The starting design was a 115-residue nanobody (VHH) against a protein from uncultured bacterium extrachromosomal DNA RGI00267, possibly a single domain of it.

Target sequence: MTYNVYSIRDHLTGFLQPVVEQSDPVALRNFSLTINRYPKEQGHTLTTWRPSDFDFFRIGTFNTDTGELVAEQPPMLIASGLSVVDKEDSNG

Starting binder sequence: EVQLVESGGGLVQAGESLRLSCAASGSISDILQMGWYRQPPGKQREGVAAIYYNGSPDYAESVKGRFAISKANAKNTVYLQMNSLRPEDTAVYYCKVNDARGEYWGQGTQVTVSS

This is the structural model for those sequences.
């Protein structure tokens, strides 16, 4: 089975610890949850956790049958951090 | 409909430079990234460089320090400056653009580097 490998890129520190997911939509949902829940769970305001500093990339694939890890060069941008920020008054 | 037009390819000698350009036209919104891919003779297509919406670039290891990607947002145009060209850089070079709706590819431009 082949999984996609993803990483959040922090513009200041580089790519963060990678994760594997079966598809881009699942990975994107998890990224969106991370961006929107991290400040509230860590006690930070949105201004101290800046979504614009983070982008979500697909960086390669991993085969669970062979152990082969293959890089995607250049990395594929899936979404910017700003594009997934919840807008609290979008219905107001 | 989206159209991508590459230009700037040709025949050059090793050590020389070329500049590729790719202009995107049609109904494009919110470009996420623009990039260059190449297909050497008899080999699989490979990535060369990307420039993202925020201006940050990424390069394949084989071209770092020799190639530079840039863009002109007002023109929806991406450029690839290729310096210190080697025979191994010989390939058809393809422009790729991604927006919120999907990816678009150009027709390709031939780059041939003779020794």
């Amino acid at each position: 089975m082949t999984y996609n490998v993803y990483s959040i890129r922090d513009h200041l520190t580089g790519f963060l610890q990678p994760v594997v997911e079966q598809s881009d939509p699942v990975a994107l949902r998890n990224f969106s949850l991370t961006i929107n829940r991290y400040p509230k769970e860590q006690g930070h305001t949105l201004t101290t956790w800046r979504p614009s500093d983070f982008d979500f990339f697909r960086i390669g694939t991993f085969n669970t049958d062979t152990g082969e890890l293959v890089a995607e060069q250049p990395p594929m941008l899936i979404a910017s951090g700003l594009s997934v920020v919840d807008k609290e008054d979008s219905n107001g | 409909e989206v159209q991508l037009v590459e230009s700037g390819g040709g025949l050059v000698q090793a050590g020389e430079s070329l500049r590729l350009s790719c202009a995107a036209s049609g109904s494009i919104s919110d470009i996420l990234q623009m990039g260059w891919y190449r297909q050497p003779p008899g080999k699989q297509r490979e990535g060369v460089a990307a420039i993202y919406y925020n201006g940050s670039p990424d390069y394949a290891e084989s071209v770092k320090g020799r190639f530079a990607i840039s863009k002109a947002n007002a023109k929806n145009t991406v450029y690839l400056q290729m310096n210190s060209l080697r025979p191994e850089d010989t390939a058809v070079y393809y422009c790729k653009v991604n927006d919120a709706r999907g990816e678009y590819w150009g027709q390709g431009t031939q780059v041939t580097v003779s020794s």

All structures and outcomes here were predicted, and none came from measurement. Numbering runs sequentially along each chain, not by an antibody scheme.

The binder sat mainly along the target's stretch from Pro74 to Ser80, where a loop leads into a strand. In CDR1, Leu32 lay against target Leu77, while Gln33 touched target Met76 and hydrogen-bonded to the Leu77 backbone. In CDR2, Tyr52 covered target Phe57 and Leu77 and hydrogen-bonded to the Pro75 backbone. Binder Tyr53 and Asn54 hydrogen-bonded to target Asp55 and His11, respectively, and binder Asp58 formed a salt bridge with target Arg9. Binder Tyr37 and Ala50 met target Pro74, and Asn98 in CDR3 met target Met76. A script chose the mutations, applying each set to the best design so far, called the working design.

## Design 1: Leu32Arg+Asn98Leu

With Leu32Arg+Asn98Leu, the binder was predicted to rank far below the starting design. The mutations put a charge in CDR1 beside hydrophobic target Leu77 and removed a CDR3 amide beside target Met76. No reliable pose emerged, so the new contacts were unknown, and neither mutation could be blamed alone.

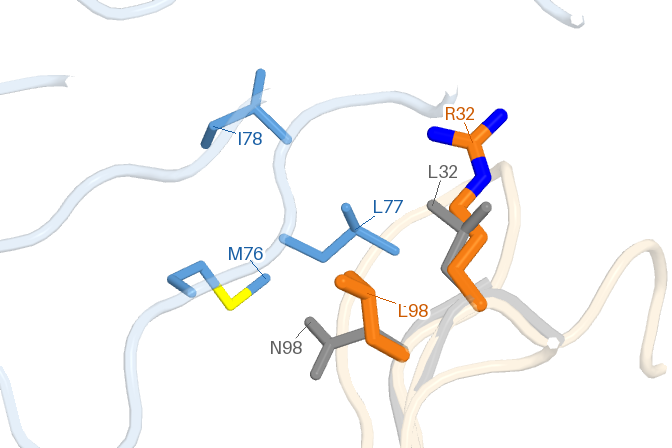
Leu32Arg+Asn98Leu laid onto the earlier pose, with old side chains gray, new ones orange, and target Met76, Leu77 and Ile78 blue. Each close-up shows one of several predicted models, with close polar atoms joined by dashes; some don't hold up in repeat predictions, and the text doesn't count them.

## Design 2: Ser56Arg

In the modelled complex, Ser56Arg was an affinity-enhancing change, and it was carried forward. The CDR2 serine had made no consistent contact, whereas arginine lay against target Arg9. Binder Gln33 also gained packing with target Leu77, and the backbone of binder Glu61 hydrogen-bonded to target Gln73. Arginines can stack despite their like charges, and the added contacts may have outweighed the repulsion.

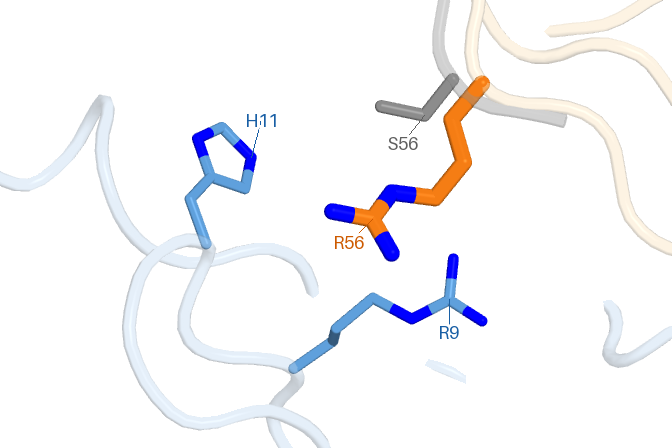
Ser56Arg with target Arg9 and His11.

## Design 3: Tyr52Ala

Of the working design and the Tyr52Ala variant, the better predicted binder was the working design, by far. Alanine only grazed target Leu77, losing the ring's contact with target Phe57 and the hydrogen bond to the Pro75 backbone. New hydrogen bonds from binder Gln33 and Asn98 to the target backbone apparently could not compensate.

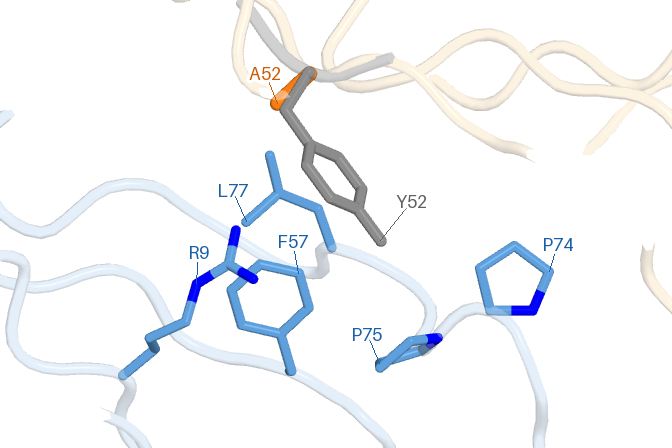
Tyr52Ala with target Arg9, Phe57, Pro74, Pro75 and Leu77.

## Design 4: Tyr53Ala

With Tyr53Ala, the binder ranked far below the working design in predicted binding. This CDR2 tyrosine had hydrogen-bonded to target Asp55 and rested against Asp55, Leu77 and Ser80. The variant could not be placed with confidence, plausibly because a methyl group offers neither the reach nor the hydrogen bond.

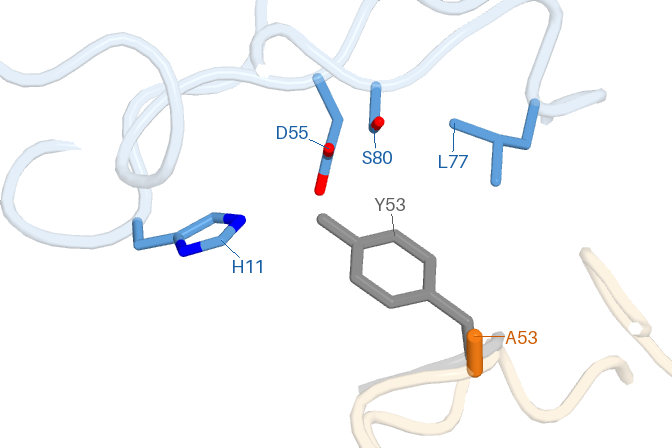
Tyr53Ala with target His11, Asp55, Leu77 and Ser80.

## Design 5: Tyr53Arg

Tyr53Arg was predicted to be a strongly affinity-reducing change. Arginine might seem a natural partner for target Asp55, but no dependable binding geometry resulted. Opposite charge was apparently no substitute for the shape and packing of the tyrosine ring.

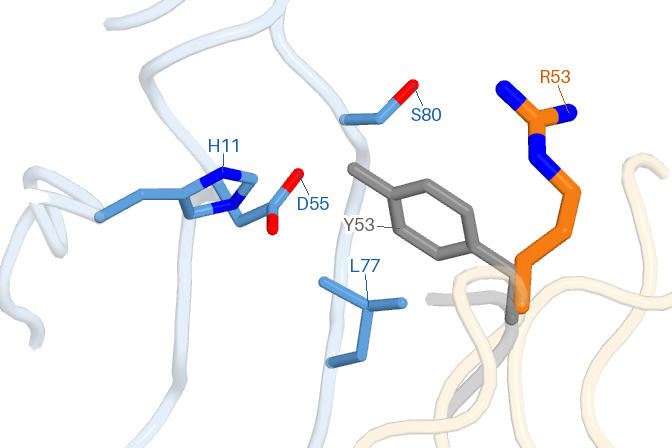
Tyr53Arg with target His11, Asp55, Leu77 and Ser80.

## Design 6: Tyr52His+Asp58Ile

Between the working design and Tyr52His+Asp58Ile, the prediction heavily favored the working design. Histidine offered a smaller, more polar ring to target Phe57 and Leu77, while isoleucine replaced the salt-bridge partner of target Arg9 with branched bulk. The pose was uncertain, and the two effects could not be separated.

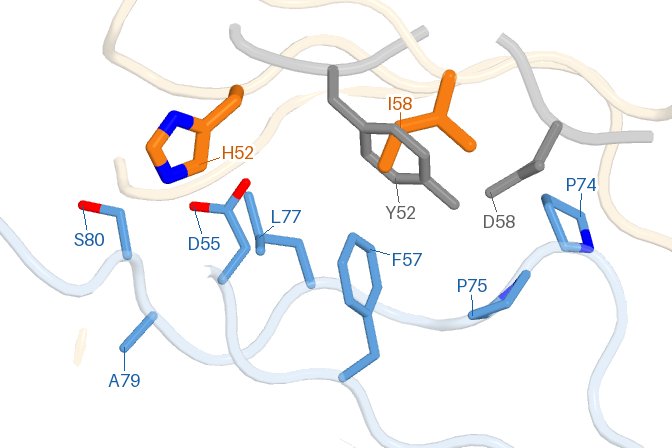
Tyr52His+Asp58Ile with target residues including Phe57, Pro74, Pro75 and Leu77.

## Design 7: Leu32Pro+Tyr53Phe

With Leu32Pro+Tyr53Phe, the nanobody was expected to bind far less well than the working design, and it found no convincing pose. Phenylalanine kept the ring but lacked a hydroxyl for target Asp55. Binder Leu32 had by now only brushed target Leu77, though proline could have distorted CDR1. Either mutation might have been responsible.

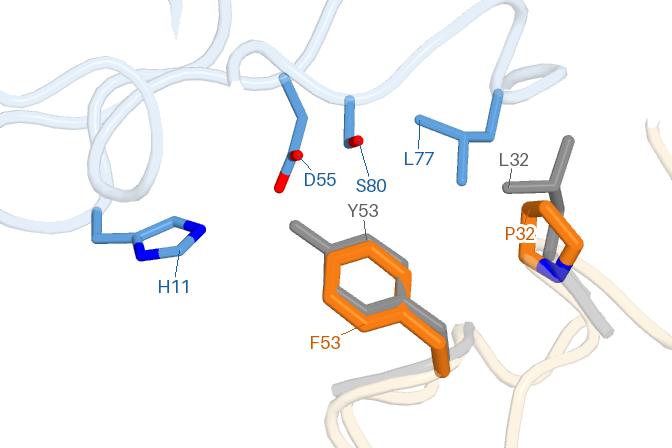
Leu32Pro+Tyr53Phe laid onto the earlier pose, with target His11, Asp55, Leu77 and Ser80.

## Design 8: Tyr53His+Asp58Ala

Tyr53His+Asp58Ala enhanced the computed affinity, and both mutations joined Arg56 in the working design. Histidine preserved the hydrogen bond and packing with target Asp55 while giving up Leu77 and Ser80. Alanine lost the salt bridge to target Arg9 and only skimmed Pro74 and Pro75. The salt bridge was therefore dispensable in this setting, although a loss of contacts did not explain the gain.

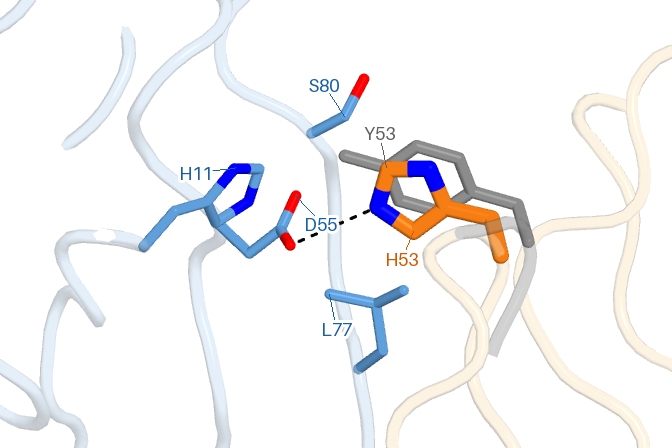
Tyr53His with target His11, Asp55, Leu77 and Ser80.

## Design 9: Ala50Gln+Arg56Ile

Of the working design and Ala50Gln+Arg56Ile, the working design was much the better predicted binder. Binder Ala50 had fitted against target Pro74, where glutamine may have been too large, and isoleucine replaced the arginine lying along target Arg9. Without a trustworthy pose, both explanations remained tentative.

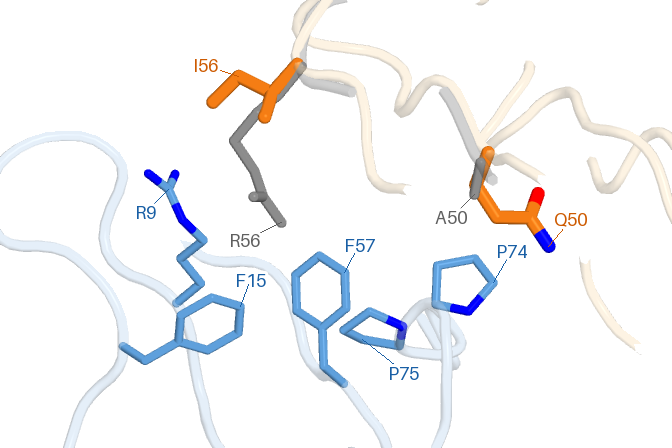
Ala50Gln+Arg56Ile with target Arg9, Phe15, Phe57, Pro74 and Pro75.

## Design 10: Lys96Arg

With Lys96Arg, the binder was predicted to rank alongside the working design, which stayed unchanged. The CDR3 lysine had scarcely reached target Met76, whereas arginine settled against it. Binder Gln33 lost its own contact with that methionine, so the exchange may have been about even.

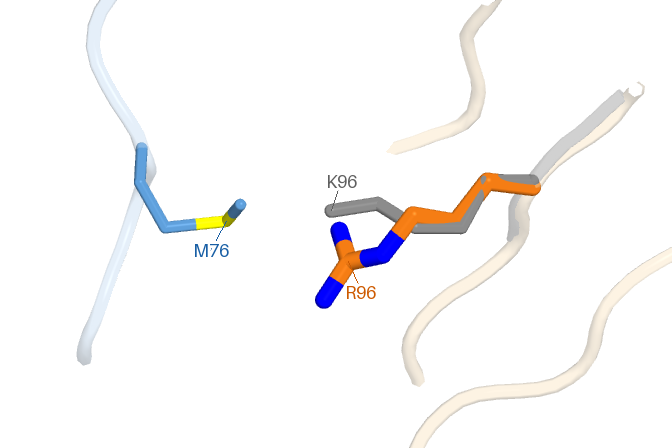
Lys96Arg with target Met76.

## Design 11: Gly55Asp

Gly55Asp in the binder's CDR2 was affinity-neutral in the model and was not kept. Neither glycine nor aspartate made a lasting contact with the target, which suggested that the added charge had no partner to attract or repel.

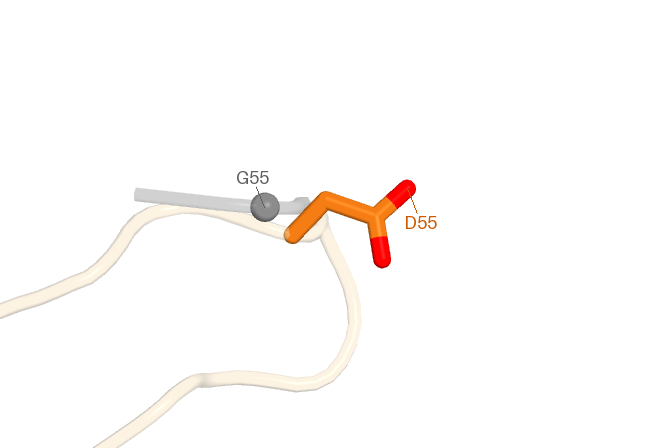
Binder Gly55Asp, with no target residue close enough to be drawn.

## Design 12: His53Tyr+Arg56Ser

Between the working design and the double reversion His53Tyr+Arg56Ser, the better computed binder was the working design. Tyrosine kept the hydrogen bond to target Asp55 and regained Leu77 and Ser80, and binder Asn98 gained packing against target Met76. Serine, however, lost touch with target Arg9, a loss that the other contacts apparently did not repay.

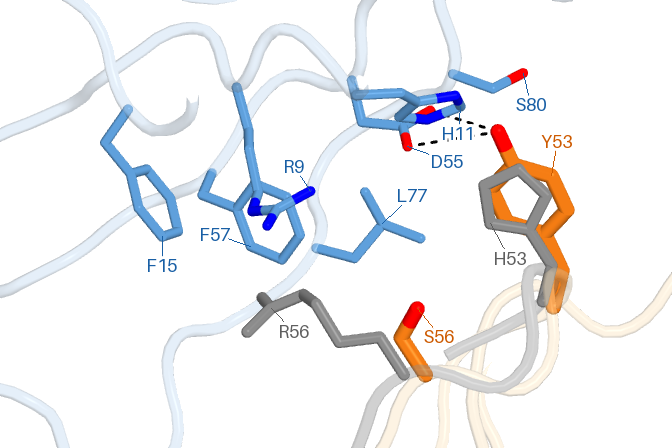
His53Tyr+Arg56Ser with target residues including Arg9, Asp55, Leu77 and Ser80.

## Design 13: Arg56Ser

With Arg56Ser alone, predicted binding again fell below that of the working design. The contact with target Arg9 disappeared, and this time binder His53 was left in place. The result isolated the value of Arg56, which persisted even without the negative charge of binder Asp58 nearby.

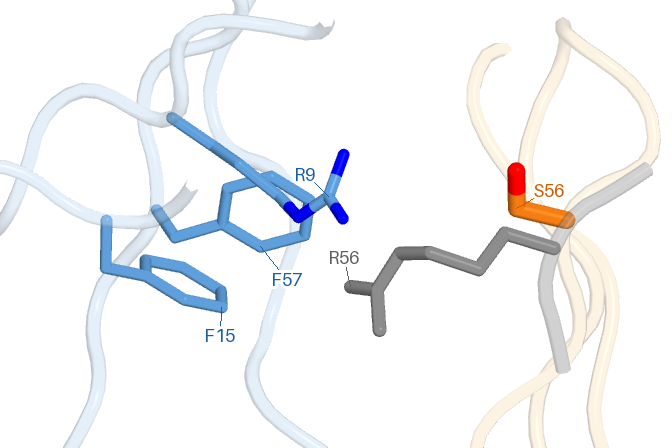
Arg56Ser with target Arg9, Phe15 and Phe57.

## Design 14: Ile31Phe

Ile31Phe left the modelled affinity about the same and was not carried forward. Neither side chain at this CDR1 position engaged the target steadily. Packing against target Met76 passed from binder Gln33 to Asn98, with no apparent net benefit.

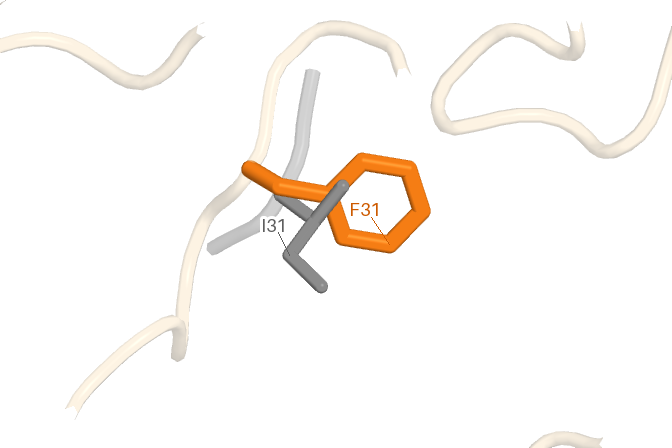
Ile31Phe, with no target residue near enough to be drawn.

## Design 15: Tyr52Leu+Lys96Leu

Of the working design and Tyr52Leu+Lys96Leu, the working design was predicted to bind far better, and the variant's placement was unresolved. Leucine at binder position 52 remained hydrophobic but had no ring for target Phe57 and Leu77 and no hydroxyl for hydrogen bonding. Since binder Lys96 had only grazed target Met76, losing tyrosine seemed the likelier cause, though it was not isolated.

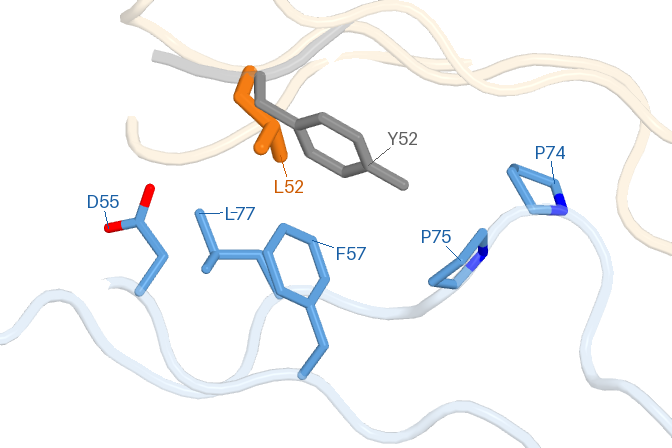
Tyr52Leu laid onto the earlier pose, with target Asp55, Phe57, Pro74, Pro75 and Leu77.

## Design 16: Leu32Gln+Ala58Ile

With Leu32Gln+Ala58Ile, the binder was predicted to rank far below the working design and could not be reliably positioned. Binder Leu32 had lightly touched target Leu77 and Ile78, a hydrophobic patch that may not suit glutamine. Binder Ala58 had just reached target Pro74 and Pro75, where isoleucine may have caused crowding. As in design 6, isoleucine came with another mutation, leaving its role uncertain.

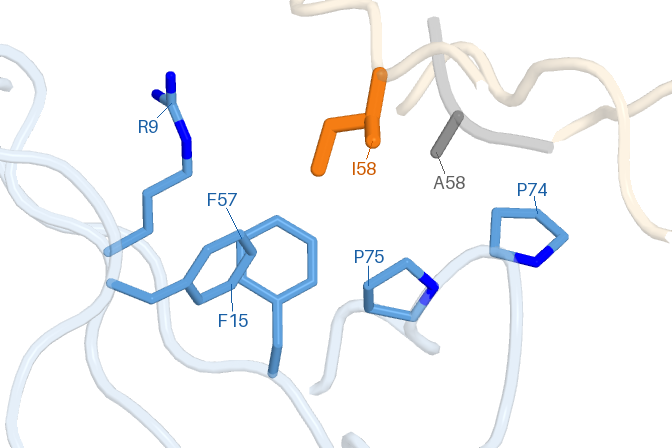
Ala58Ile with target Arg9, Phe15, Phe57, Pro74 and Pro75.

## Design 17: Lys96Arg+Asn98Asp

Lys96Arg+Asn98Asp was predicted to be affinity-enhancing, and both CDR3 mutations entered the working design. Arginine again lay against target Met76 as binder Gln33 lost that contact, while aspartate, like asparagine, only brushed the methionine. Because Lys96Arg alone had been neutral, the gain appeared to need Asp98, by itself or together with Arg96. The opposite charges might have steadied CDR3, but the target contacts gave no explanation.

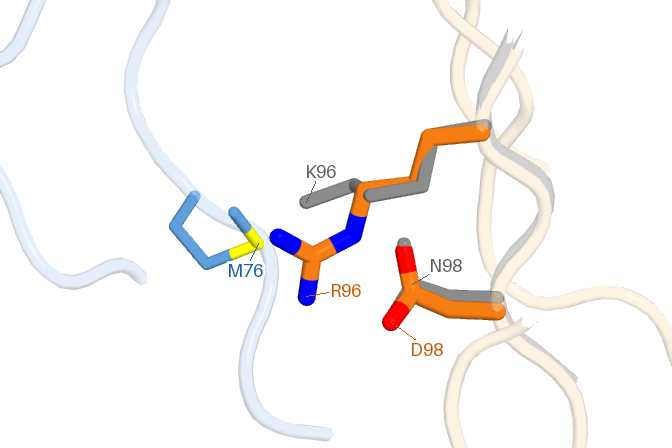
Lys96Arg+Asn98Asp with target Met76.

## Design 18: Gln33Leu

Between the working design and Gln33Leu, the working design was the better predicted binder by a wide margin. The CDR1 glutamine had rested against target Leu77 and hydrogen-bonded to its backbone. Leucine is similar in size but has no amide, and it yielded no credible pose, suggesting that the hydrogen bond helped to anchor the binder.

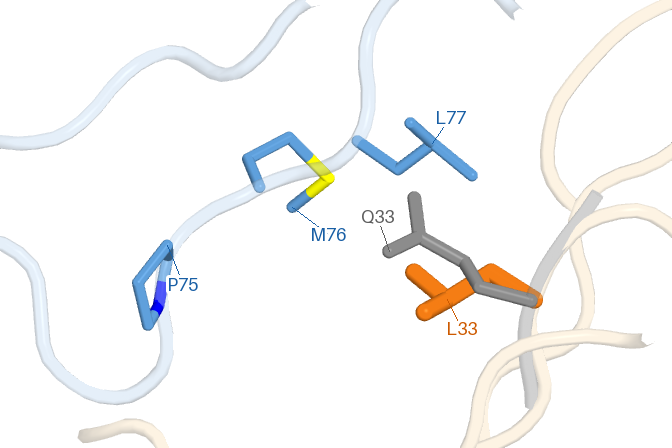
Gln33Leu laid onto the earlier pose, with target Pro75, Met76 and Leu77.

## Design 19: Ala58Val+Tyr59Leu

With Ala58Val+Tyr59Leu, the binder was expected to rank below the working design. In CDR2, valine made fuller contact with target Pro74, while leucine lost the tyrosine's faint touch on that proline. Binder His53 gained contact with target Leu77. Branched bulk at position 58 may have been unfavorable, consistent with the isoleucine variants, but losing Tyr59 could equally have mattered.

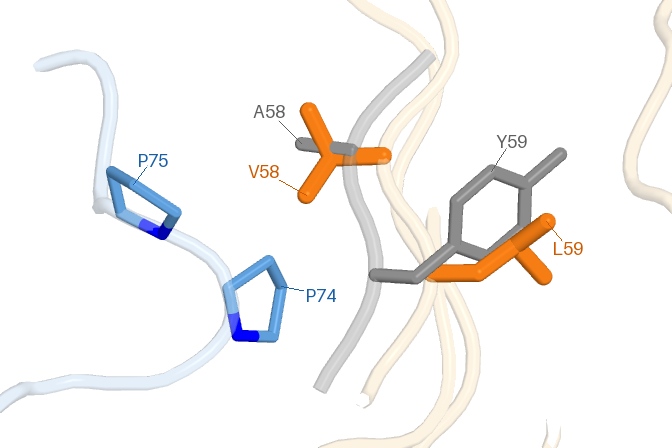
Ala58Val+Tyr59Leu with target Pro74 and Pro75.

## The final design

The overall best was design 17, which carried Tyr53His+Ser56Arg+Asp58Ala+Lys96Arg+Asn98Asp. It was predicted to bind far better than the start, with a confidently modelled interface.

Final binder sequence: EVQLVESGGGLVQAGESLRLSCAASGSISDILQMGWYRQPPGKQREGVAAIYHNGRPAYAESVKGRFAISKANAKNTVYLQMNSLRPEDTAVYYCRVDDARGEYWGQGTQVTVSS

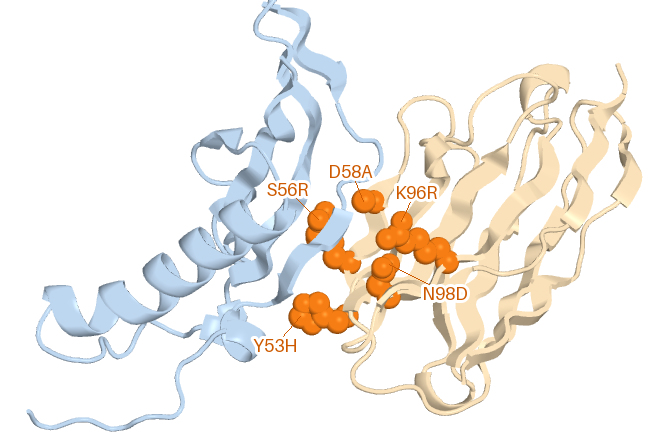
The whole final complex, with the target pale blue, the binder pale orange, and side chains that differ from the start as orange spheres.

## What the predictions favored

The predictions favored a binder that covered target Phe57 and Leu77 while hydrogen-bonding to the backbone of Pro75 and Leu77. Binder Tyr52 and Gln33 did this work, and every variant lacking either fared far worse. Binder position 53 suited a ring able to hydrogen-bond to target Asp55, either histidine or tyrosine. Position 56 favored arginine over serine, despite the like charge of target Arg9. In CDR3, Arg96 against target Met76 brought a gain only when accompanied by Asp98. Binder Asn54 at target His11, and framework Ala60 and Glu61 at target Gln73, also contributed contacts but were never varied.

The clearest things to avoid were alanine at binder position 52, alanine or arginine at 53, and leucine at 33. On the weaker evidence of paired mutations, the predictions also favored keeping leucine at 32 beside target Leu77 and small side chains at 50 and 58 beside the target's prolines, even at the cost of a salt bridge.